The target is a DUF6378 domain-containing protein from an uncultured Caudovirales phage.

Target sequence: MNEPGKKKSILEEAGELVAGPREDDYGPPIDDWKRTAAIWSAILGITITAEQACMCMVGVKISRQVNKPSRDNLVDAAGYLLCIEMIEEVVRNERLSKSV

Starting binder sequence: GLSESEKEFLEKRDELVEAAEKSEGNARFQVLVQLMKLIEDNPEIMQYLLDNPDAVRAAASERAAKTSDPEQKERYESALDFVDAEFEEKKAQ

The predicted pose of the binder on its target:
């Protein structure tokens, strides 16, 4: 039970989900989003990268928040932003390892 | 055969893909958000596609074969190559 007047921020809650239970269940975000992006690319007939797929999900949660406010939308959006940061780091490191 | 819900999903997807093909920038982003909502609202279809990569390839190849626009055809073929590369990494696990 939470103490009165103290609660987790959406950023703290999102960080715990991304770095803990979700990674334990689904592995590193880059691998999960690569698979998702591949499925979406085939469905859409255009190439969507893991970063683009994750960015679109931020848009989905924002759209749903506008329609009906919910803390879960904000936590999810923050979590997707953290995943984007992790994906960008992987992409940057892959690009550097292939230069030269 | 496809169920009625699967046919409805594909029909809506085709409508949104056509809209995305005709849009750029923020308008295209908004259409892509609608497509992602459609996918998220149909998790059983996503799970089926994850379990059946050959079915995913077959559907995308049929779309590429039906288009007469060379630029659109090239985009579909590039997406198929991307899908094949990502699914081959999955199989290697």
């Amino acid at each position: 039970m939470n103490e009165p007047g103290k609660k987790k921020s959406i950023l703290e809650e999102a960080g715990e989900l991304v770095a803990g239970p979700r990674e334990d269940d689904y592995g590193p975000p880059i691998d999960d989003w690569k698979r998702t992006a591949a499925i979406w690319s085939a469905i859409l007939g255009i190439t969507i990268t893991a970063e683009q797929a994750c960015m679109c999900m931020v848009g989905v949660k924002i759209s749903r928040q506008v329609n009906k406010p919910s803390r879960d939308n904000l936590v999810d959006a923050a979590g997707y932003l953290l995943c984007i940061e992790m994906i960008e780091e992987v992409v940057r490191n892959e690009r550097l390892s292939k230069s030269v | 055969g496809l169920s009625e819900s699967e046919k409805e999903f594909l029909e809506k997807r085709d409508e949104l893909v056509e809209a995305a093909e005709k849009s750029e920038g923020n308008a295209r982003f908004q259409v892509l958000v609608q497509l992602m909502k459609l996918i998220e609202d149909n998790p059983e279809i996503m799970q089926y596609l994850l379990d059946n990569p050959d079915a995913v390839r077959a559907a995308a190849s049929e779309r590429a074969a039906k288009t007469s626009d060379p630029e659109q055809k090239e985009r579909y073929e590039s997406a198929l190559d991307f899908v094949d590369a990502e699914f081959e990494e999955k199989k290697a696990q």

All structures and binding effects here are computed predictions and would need to be confirmed by experiment.

## Round 1: Leu49Tyr

Introducing Leu49Tyr gave a predicted improvement in binding. The starting binder could not be placed reliably on the target, whereas the variant settled into a defined position, with Tyr49 in its third helix resting against target Ile43. The broad aromatic ring may have covered that hydrophobic side chain better than leucine could. This design became the reference.

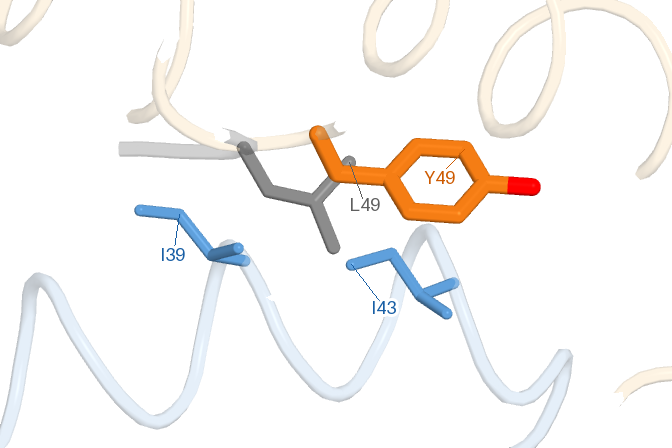
Leu49Tyr beside target Ile39 and Ile43, with the old side chain in gray, the new one in orange and the target's residues in blue. These views use one predicted model apiece and draw its polar contacts as dashes; the discussion ignores those that don't recur across predictions.

## Round 2: Val33Phe + Glu86Asp

The model suggested that Val33Phe + Glu86Asp hindered recognition of the target. In the reference, binder Val33 in the second helix lay against target Gly59 and Val60, while Glu86 in the fifth only grazed target Arg35. The variant had no dependable binding position. Crowding by the phenyl ring was a plausible cause, though the two edits were not separated.

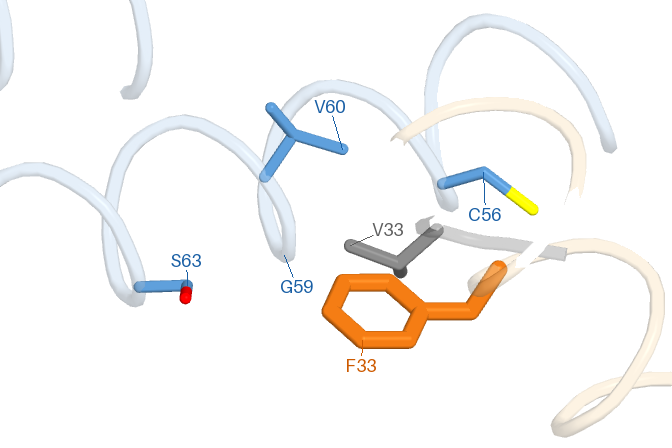
Val33Phe with target Cys56, Gly59, Val60 and Ser63.

## Round 3: Val17Ile + Met36Gln

With Val17Ile + Met36Gln, predicted binding fell sharply, and the complex became uncertain. Val17, in the binder's first helix, had touched target Leu44, and Met36, in the second, had lain against target Trp40 and Cys56. Glutamine brought a polar amide to a hydrophobic surface, which probably cost more than isoleucine's extra carbon, although either edit could have contributed.

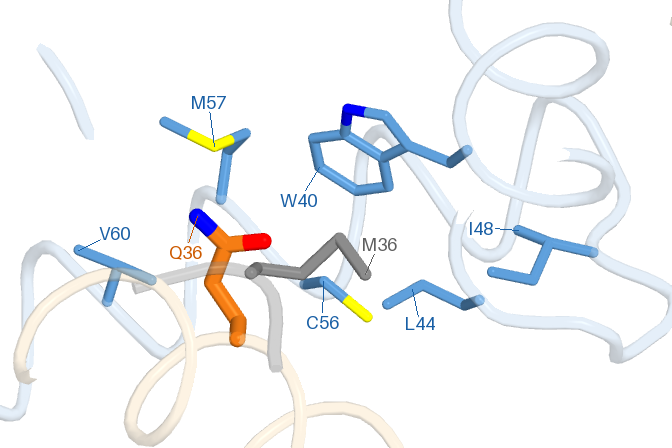
Met36Gln among target Trp40, Leu44, Ile48, Cys56, Met57 and Val60.

## Round 4: Phe29Ile + Val83Trp

Evaluating Phe29Ile + Val83Trp suggested much poorer binding. Binder Phe29, in the second helix, had covered target Met55 and Cys56, and Val83, in the fifth, had met target Ala38. No reliable placement survived the loss of one ring and the addition of another. Isoleucine may have offered too little reach, or tryptophan too much bulk.

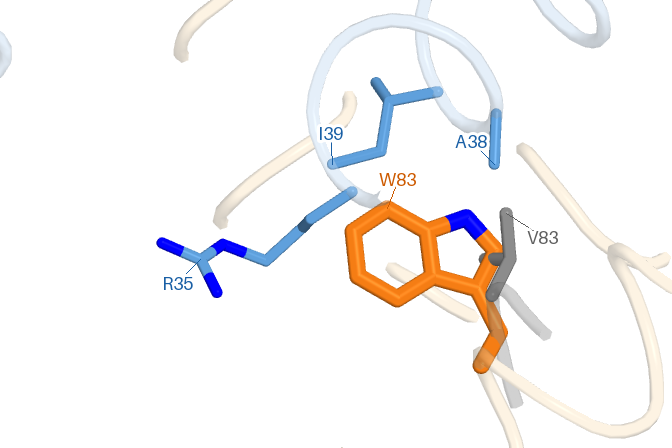
Val83Trp near target Arg35, Ala38 and Ile39, with the variant laid onto the earlier design's pose.

## Round 5: Arg13Leu + Tyr76Leu

After Arg13Leu + Tyr76Leu, affinity was expected to decrease. Arg13, in the binder's first helix, had hydrogen-bonded to the backbone of target Ile43 while lying along Ile43 and Leu44. Tyr76, in the fifth helix, had rested on the target's loop at Gly45. Leucine side chains can supply neither a hydrogen bond nor a flat ring, which may explain why the variant could not be positioned with confidence.

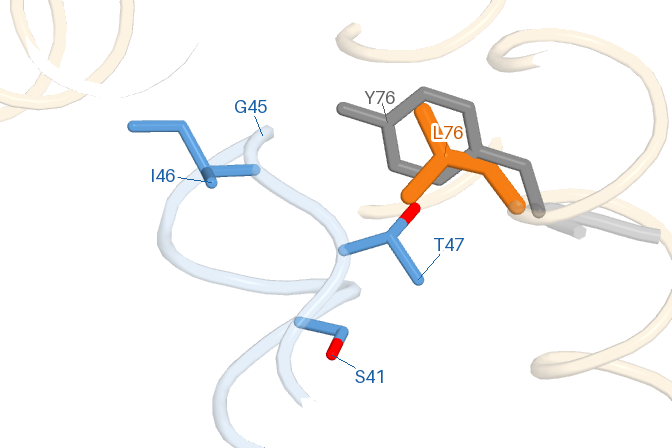
Tyr76Leu near target Ser41, Gly45, Ile46 and Thr47, with the variant laid onto the earlier design's pose.

## Round 6: Arg13Lys + Leu35Gly

Introducing Arg13Lys + Leu35Gly brought a decline in predicted binding. Binder Lys13 still touched target Ile43 and Leu44 but lacked arginine's backbone hydrogen bond, so a positive charge alone did not preserve that interaction. Gly35 gave up the contact that binder Leu35 had made with target Leu44, and glycine may also have loosened the second helix. Either loss could have accounted for the result.

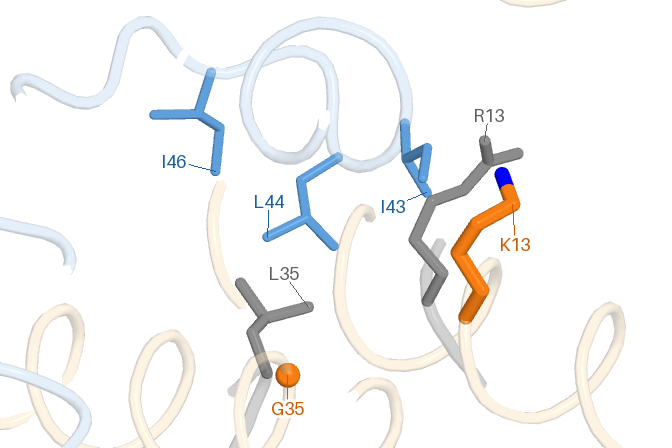
Arg13Lys + Leu35Gly with target Ile43, Leu44 and Ile46.

## Round 7: Tyr49Ser + Glu86Trp

According to the model, Tyr49Ser + Glu86Trp weakened recognition of the target. Binder Ser49 still reached target Ile43, and Trp86 replaced a glancing contact with fuller packing against target Arg35 and Ile39. Elsewhere, however, binder Met36 lost target Cys56, binder Ile39 lost target Trp40, and binder Leu50 lost target Ile39. The gain at the edge appeared too small to offset a looser hydrophobic center.

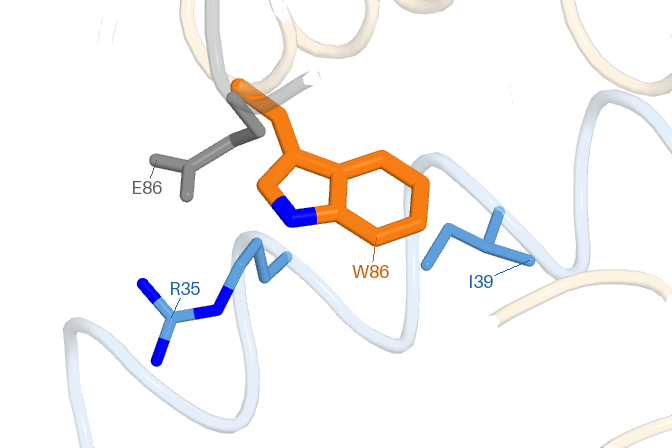
Glu86Trp with target Arg35 and Ile39.

## Round 8: Val33Tyr

Making Val33Tyr alone sent predicted binding steeply down and left no trustworthy arrangement of the two proteins. Binder Val33 had fitted against target Gly59 and Val60. Because glycine has no side chain, a partner helix can approach it closely, and there was probably no room for a ring. That reading also fitted the phenylalanine variant of round 2.

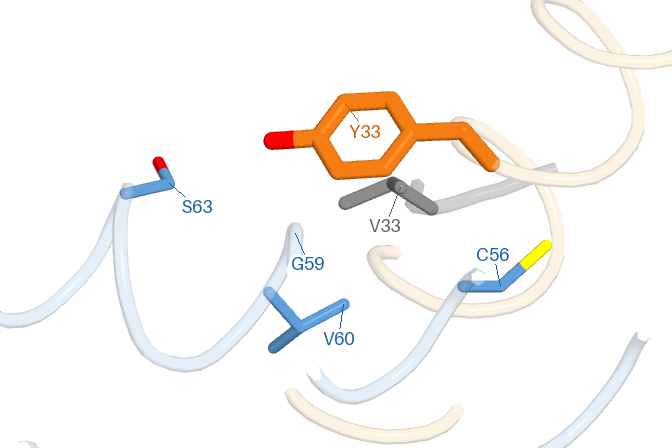
Val33Tyr with target Cys56, Gly59, Val60 and Ser63.

## Round 9: Phe29Ile + Tyr49Ser

The calculation for Phe29Ile + Tyr49Ser pointed to far poorer binding. The pair removed the binder's aromatic cover from target Met55 and Cys56 on one side and from Ile43 on the other, and the model could no longer settle on a complex. Both designs containing Ile29 had now fared very badly, which cast suspicion on that edit without isolating it.

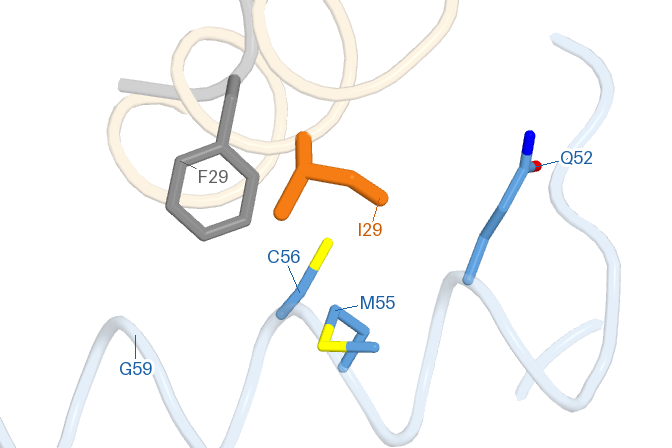
Phe29Ile with target Gln52, Met55, Cys56 and Gly59.

## Round 10: Ala20Leu + Glu86Met

With Ala20Leu + Glu86Met, affinity was expected to stay about the same. Leu20, in the binder's first helix, brushed target Ile46 where alanine had made no consistent contact, and Met86 sat more fully against target Arg35. Binder Phe29, Ile45 and Tyr49 gained contacts with target Gly59, Ile43 and Ala42, respectively, but binder Tyr76 left target Gly45 and binder Phe82 left target Ala38. These shifts seemed to cancel, and the edits were not kept.

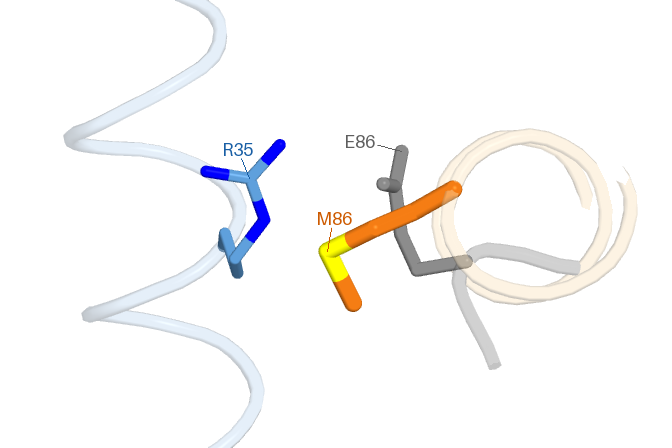
Glu86Met beside target Arg35.

## Round 11: Phe87Asn

Introducing Phe87Asn produced no real shift in predicted binding. Phe87, in the binder's fifth helix, had only skimmed target Ile39, and asparagine made no lasting contact. Binder Ala59 picked up target Ala42 as binder Phe82 lost target Ala38. Position 87 appeared peripheral, and the reference stayed as it was.

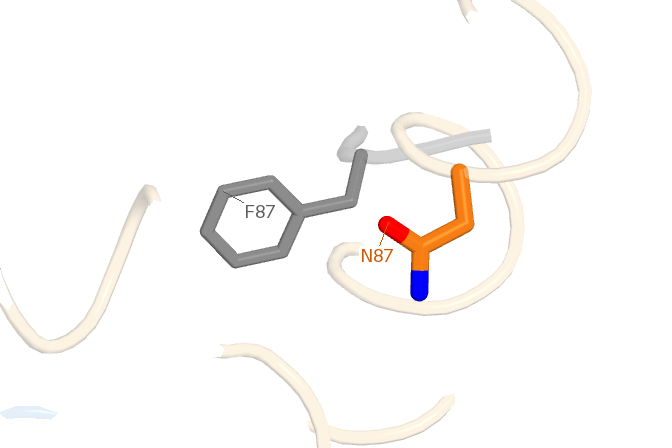
Phe87Asn, with the old binder laid onto the new pose and no target residue close enough to be drawn.

## Round 12: Phe29Met

The model indicated that Phe29Met impaired recognition of the target. Binder Phe29 had lain over target Met55 and Cys56, but methionine held no stable contact with the target. Together with the isoleucine variants, this single edit suggested that hydrophobicity was insufficient here and that the rigid, flat ring mattered.

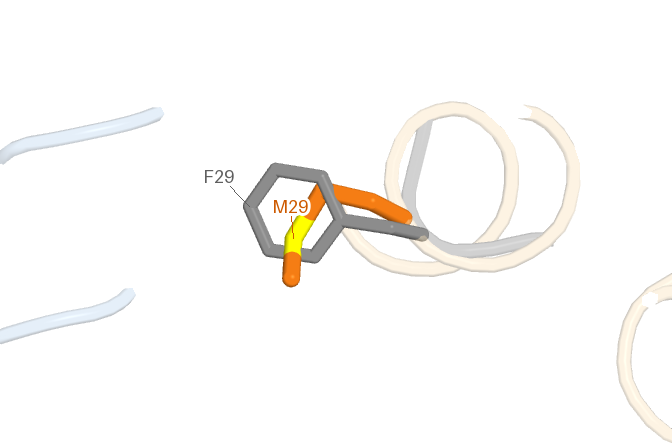
Phe29Met, with the old binder laid onto the new pose and no target residue close enough to be drawn.

## Round 13: Arg13Trp

When Arg13Trp was made, predicted binding dropped a long way, and the binder's position became uncertain. Binder Arg13 had combined contact along target Ile43 and Leu44 with a hydrogen bond to the Ile43 backbone. A bulky indole probably could not reproduce that geometry at the end of the target helix. Leucine and lysine had also appeared here in poorer designs, though each with a second edit.

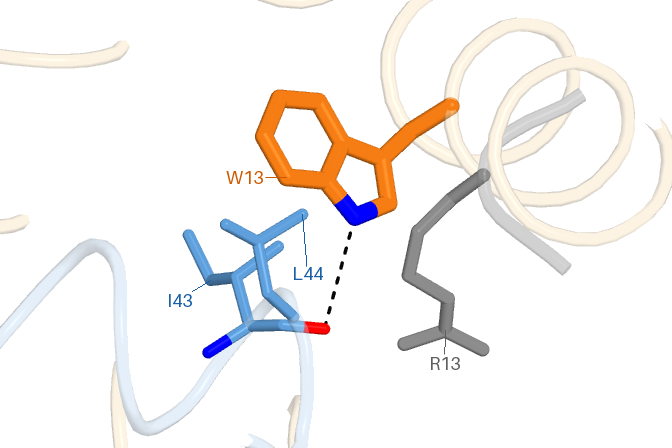
Arg13Trp with target Ile43 and Leu44.

## Round 14: Glu40Arg

Evaluating Glu40Arg suggested poorer binding. Glu40, in the binder's second helix, had formed salt bridges with target Lys61 and Arg64. Arginine reached target Met57 but placed its positive charge close to those same basic residues. The resulting repulsion likely outweighed the new contact, and the round 1 design remained the reference.

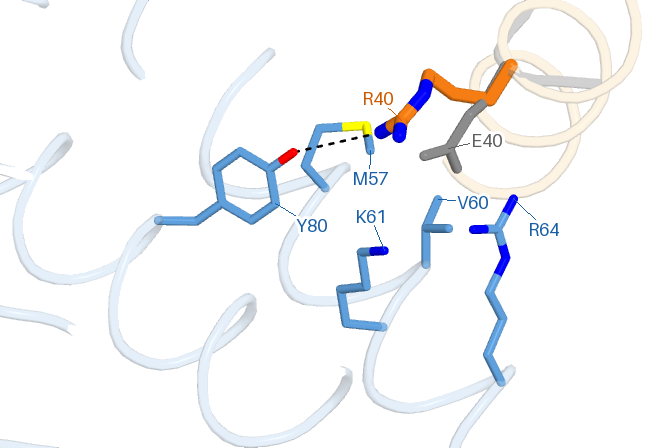
Glu40Arg with target Met57, Val60, Lys61, Arg64 and Tyr80.

## Round 15: Glu40Met + Arg75Ile

With Glu40Met + Arg75Ile, affinity was predicted to increase greatly. Binder Met40 gave up the salt bridges to target Lys61 and Arg64 and lay against target Met57, as arginine had, but without the repelling charge. In the fifth helix, Ile75 nestled against target Ala38 and Thr47, where Arg75 had barely reached Thr47.

Nearby, binder Arg63 gained target Ala42, binder Gln72 gained target Thr47, and binder Tyr76 moved from target Gly45 to Ser41. Better nonpolar fit at both sites was a reasonable explanation, although neither edit could be credited alone. Both were carried into the new reference.

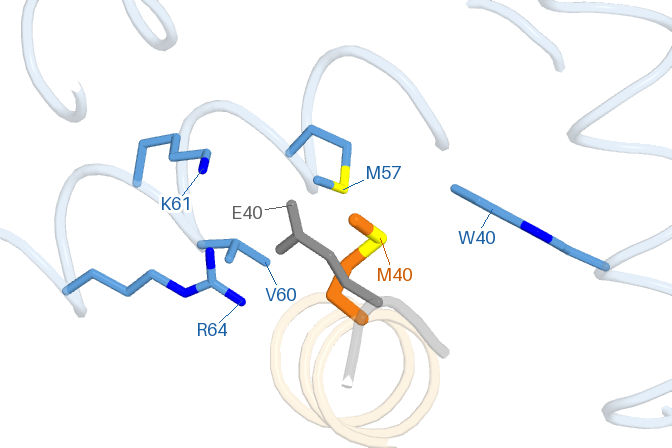
Glu40Met with target Trp40, Met57, Val60, Lys61 and Arg64.

## Round 16: Met36Val + Phe82Tyr

Introducing Met36Val + Phe82Tyr improved predicted binding over the round 15 reference. Binder Val36 retained target Trp40 and Cys56 but no longer reached Met57. Tyr82, in the fifth helix, kept phenylalanine's contacts with target Lys34, Arg35 and Ala38. Binder Leu32 shifted from target Cys56 to Ile46, and binder Lys37 lost its contact with target Val60 and its hydrogen bond to Ser63.

These contacts did not readily explain the gain. Unlike the earlier glutamine, valine did at least keep position 36 nonpolar. Both edits were retained.

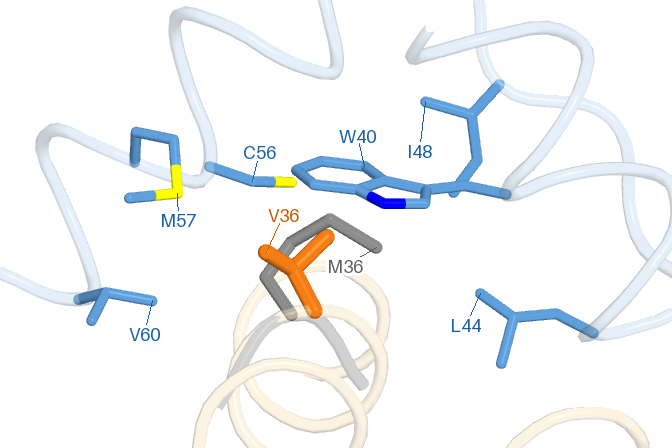
Met36Val among target Trp40, Leu44, Ile48, Cys56, Met57 and Val60.

## The resulting design

The round 16 design was the best overall, carrying Met36Val + Glu40Met + Leu49Tyr + Arg75Ile + Phe82Tyr. It had a confidently modelled interface and far better predicted binding than the start.

Final binder sequence: GLSESEKEFLEKRDELVEAAEKSEGNARFQVLVQLVKLIMDNPEIMQYYLDNPDAVRAAASERAAKTSDPEQKEIYESALDYVDAEFEEKKAQ

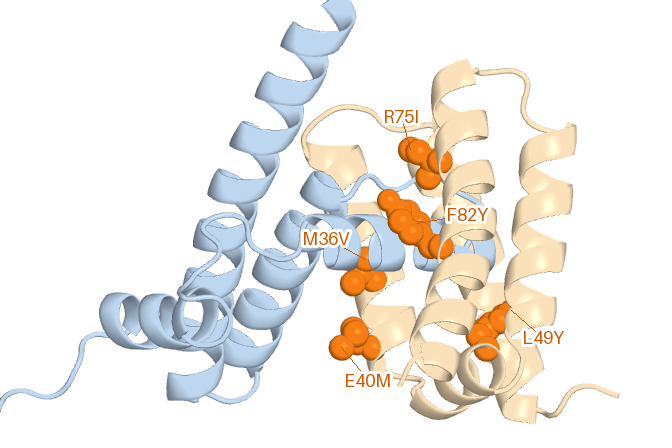
The whole final complex, with the target in pale blue, the binder in pale orange and the side chains that differ from the start as orange spheres.

## What this target wants

The predictions favored a mainly hydrophobic interface centered on the binder's second helix. That meant an aromatic ring at position 29 over target Met55 and Cys56, a compact valine at 33 against target Cys56, Gly59 and Val60, and nonpolar residues at 35, 36 and 39 against target Trp40, Leu44 and Cys56. The best design also had methionine at 40 facing target Met57, while binder Asp41 supplied a salt bridge to target Arg64.

Around target Ile43, the model preferred binder Tyr49 for packing and Arg13 for a backbone hydrogen bond. Binder Phe9 and Met46 added nonpolar contact there, and binder Arg63 bonded to the backbone of target Ala42 and Ile43. Along the fifth helix, the favored combination was Ile75 against target Thr47, Tyr76 bonding to the backbone of target Gly45 and Ile46, and Tyr82 across target Lys34, Arg35 and Ala38. Edits at binder positions 20, 86 and 87 brought no predicted gain.

The predictions argued most directly against replacing binder Arg13 or Phe29, putting a ring at 33, or placing positive charge at 40 beside target Lys61 and Arg64. They also disfavored glycine at 35, glutamine at 36, serine at 49, leucine at 76 and tryptophan at 83, although those were seen only in paired edits.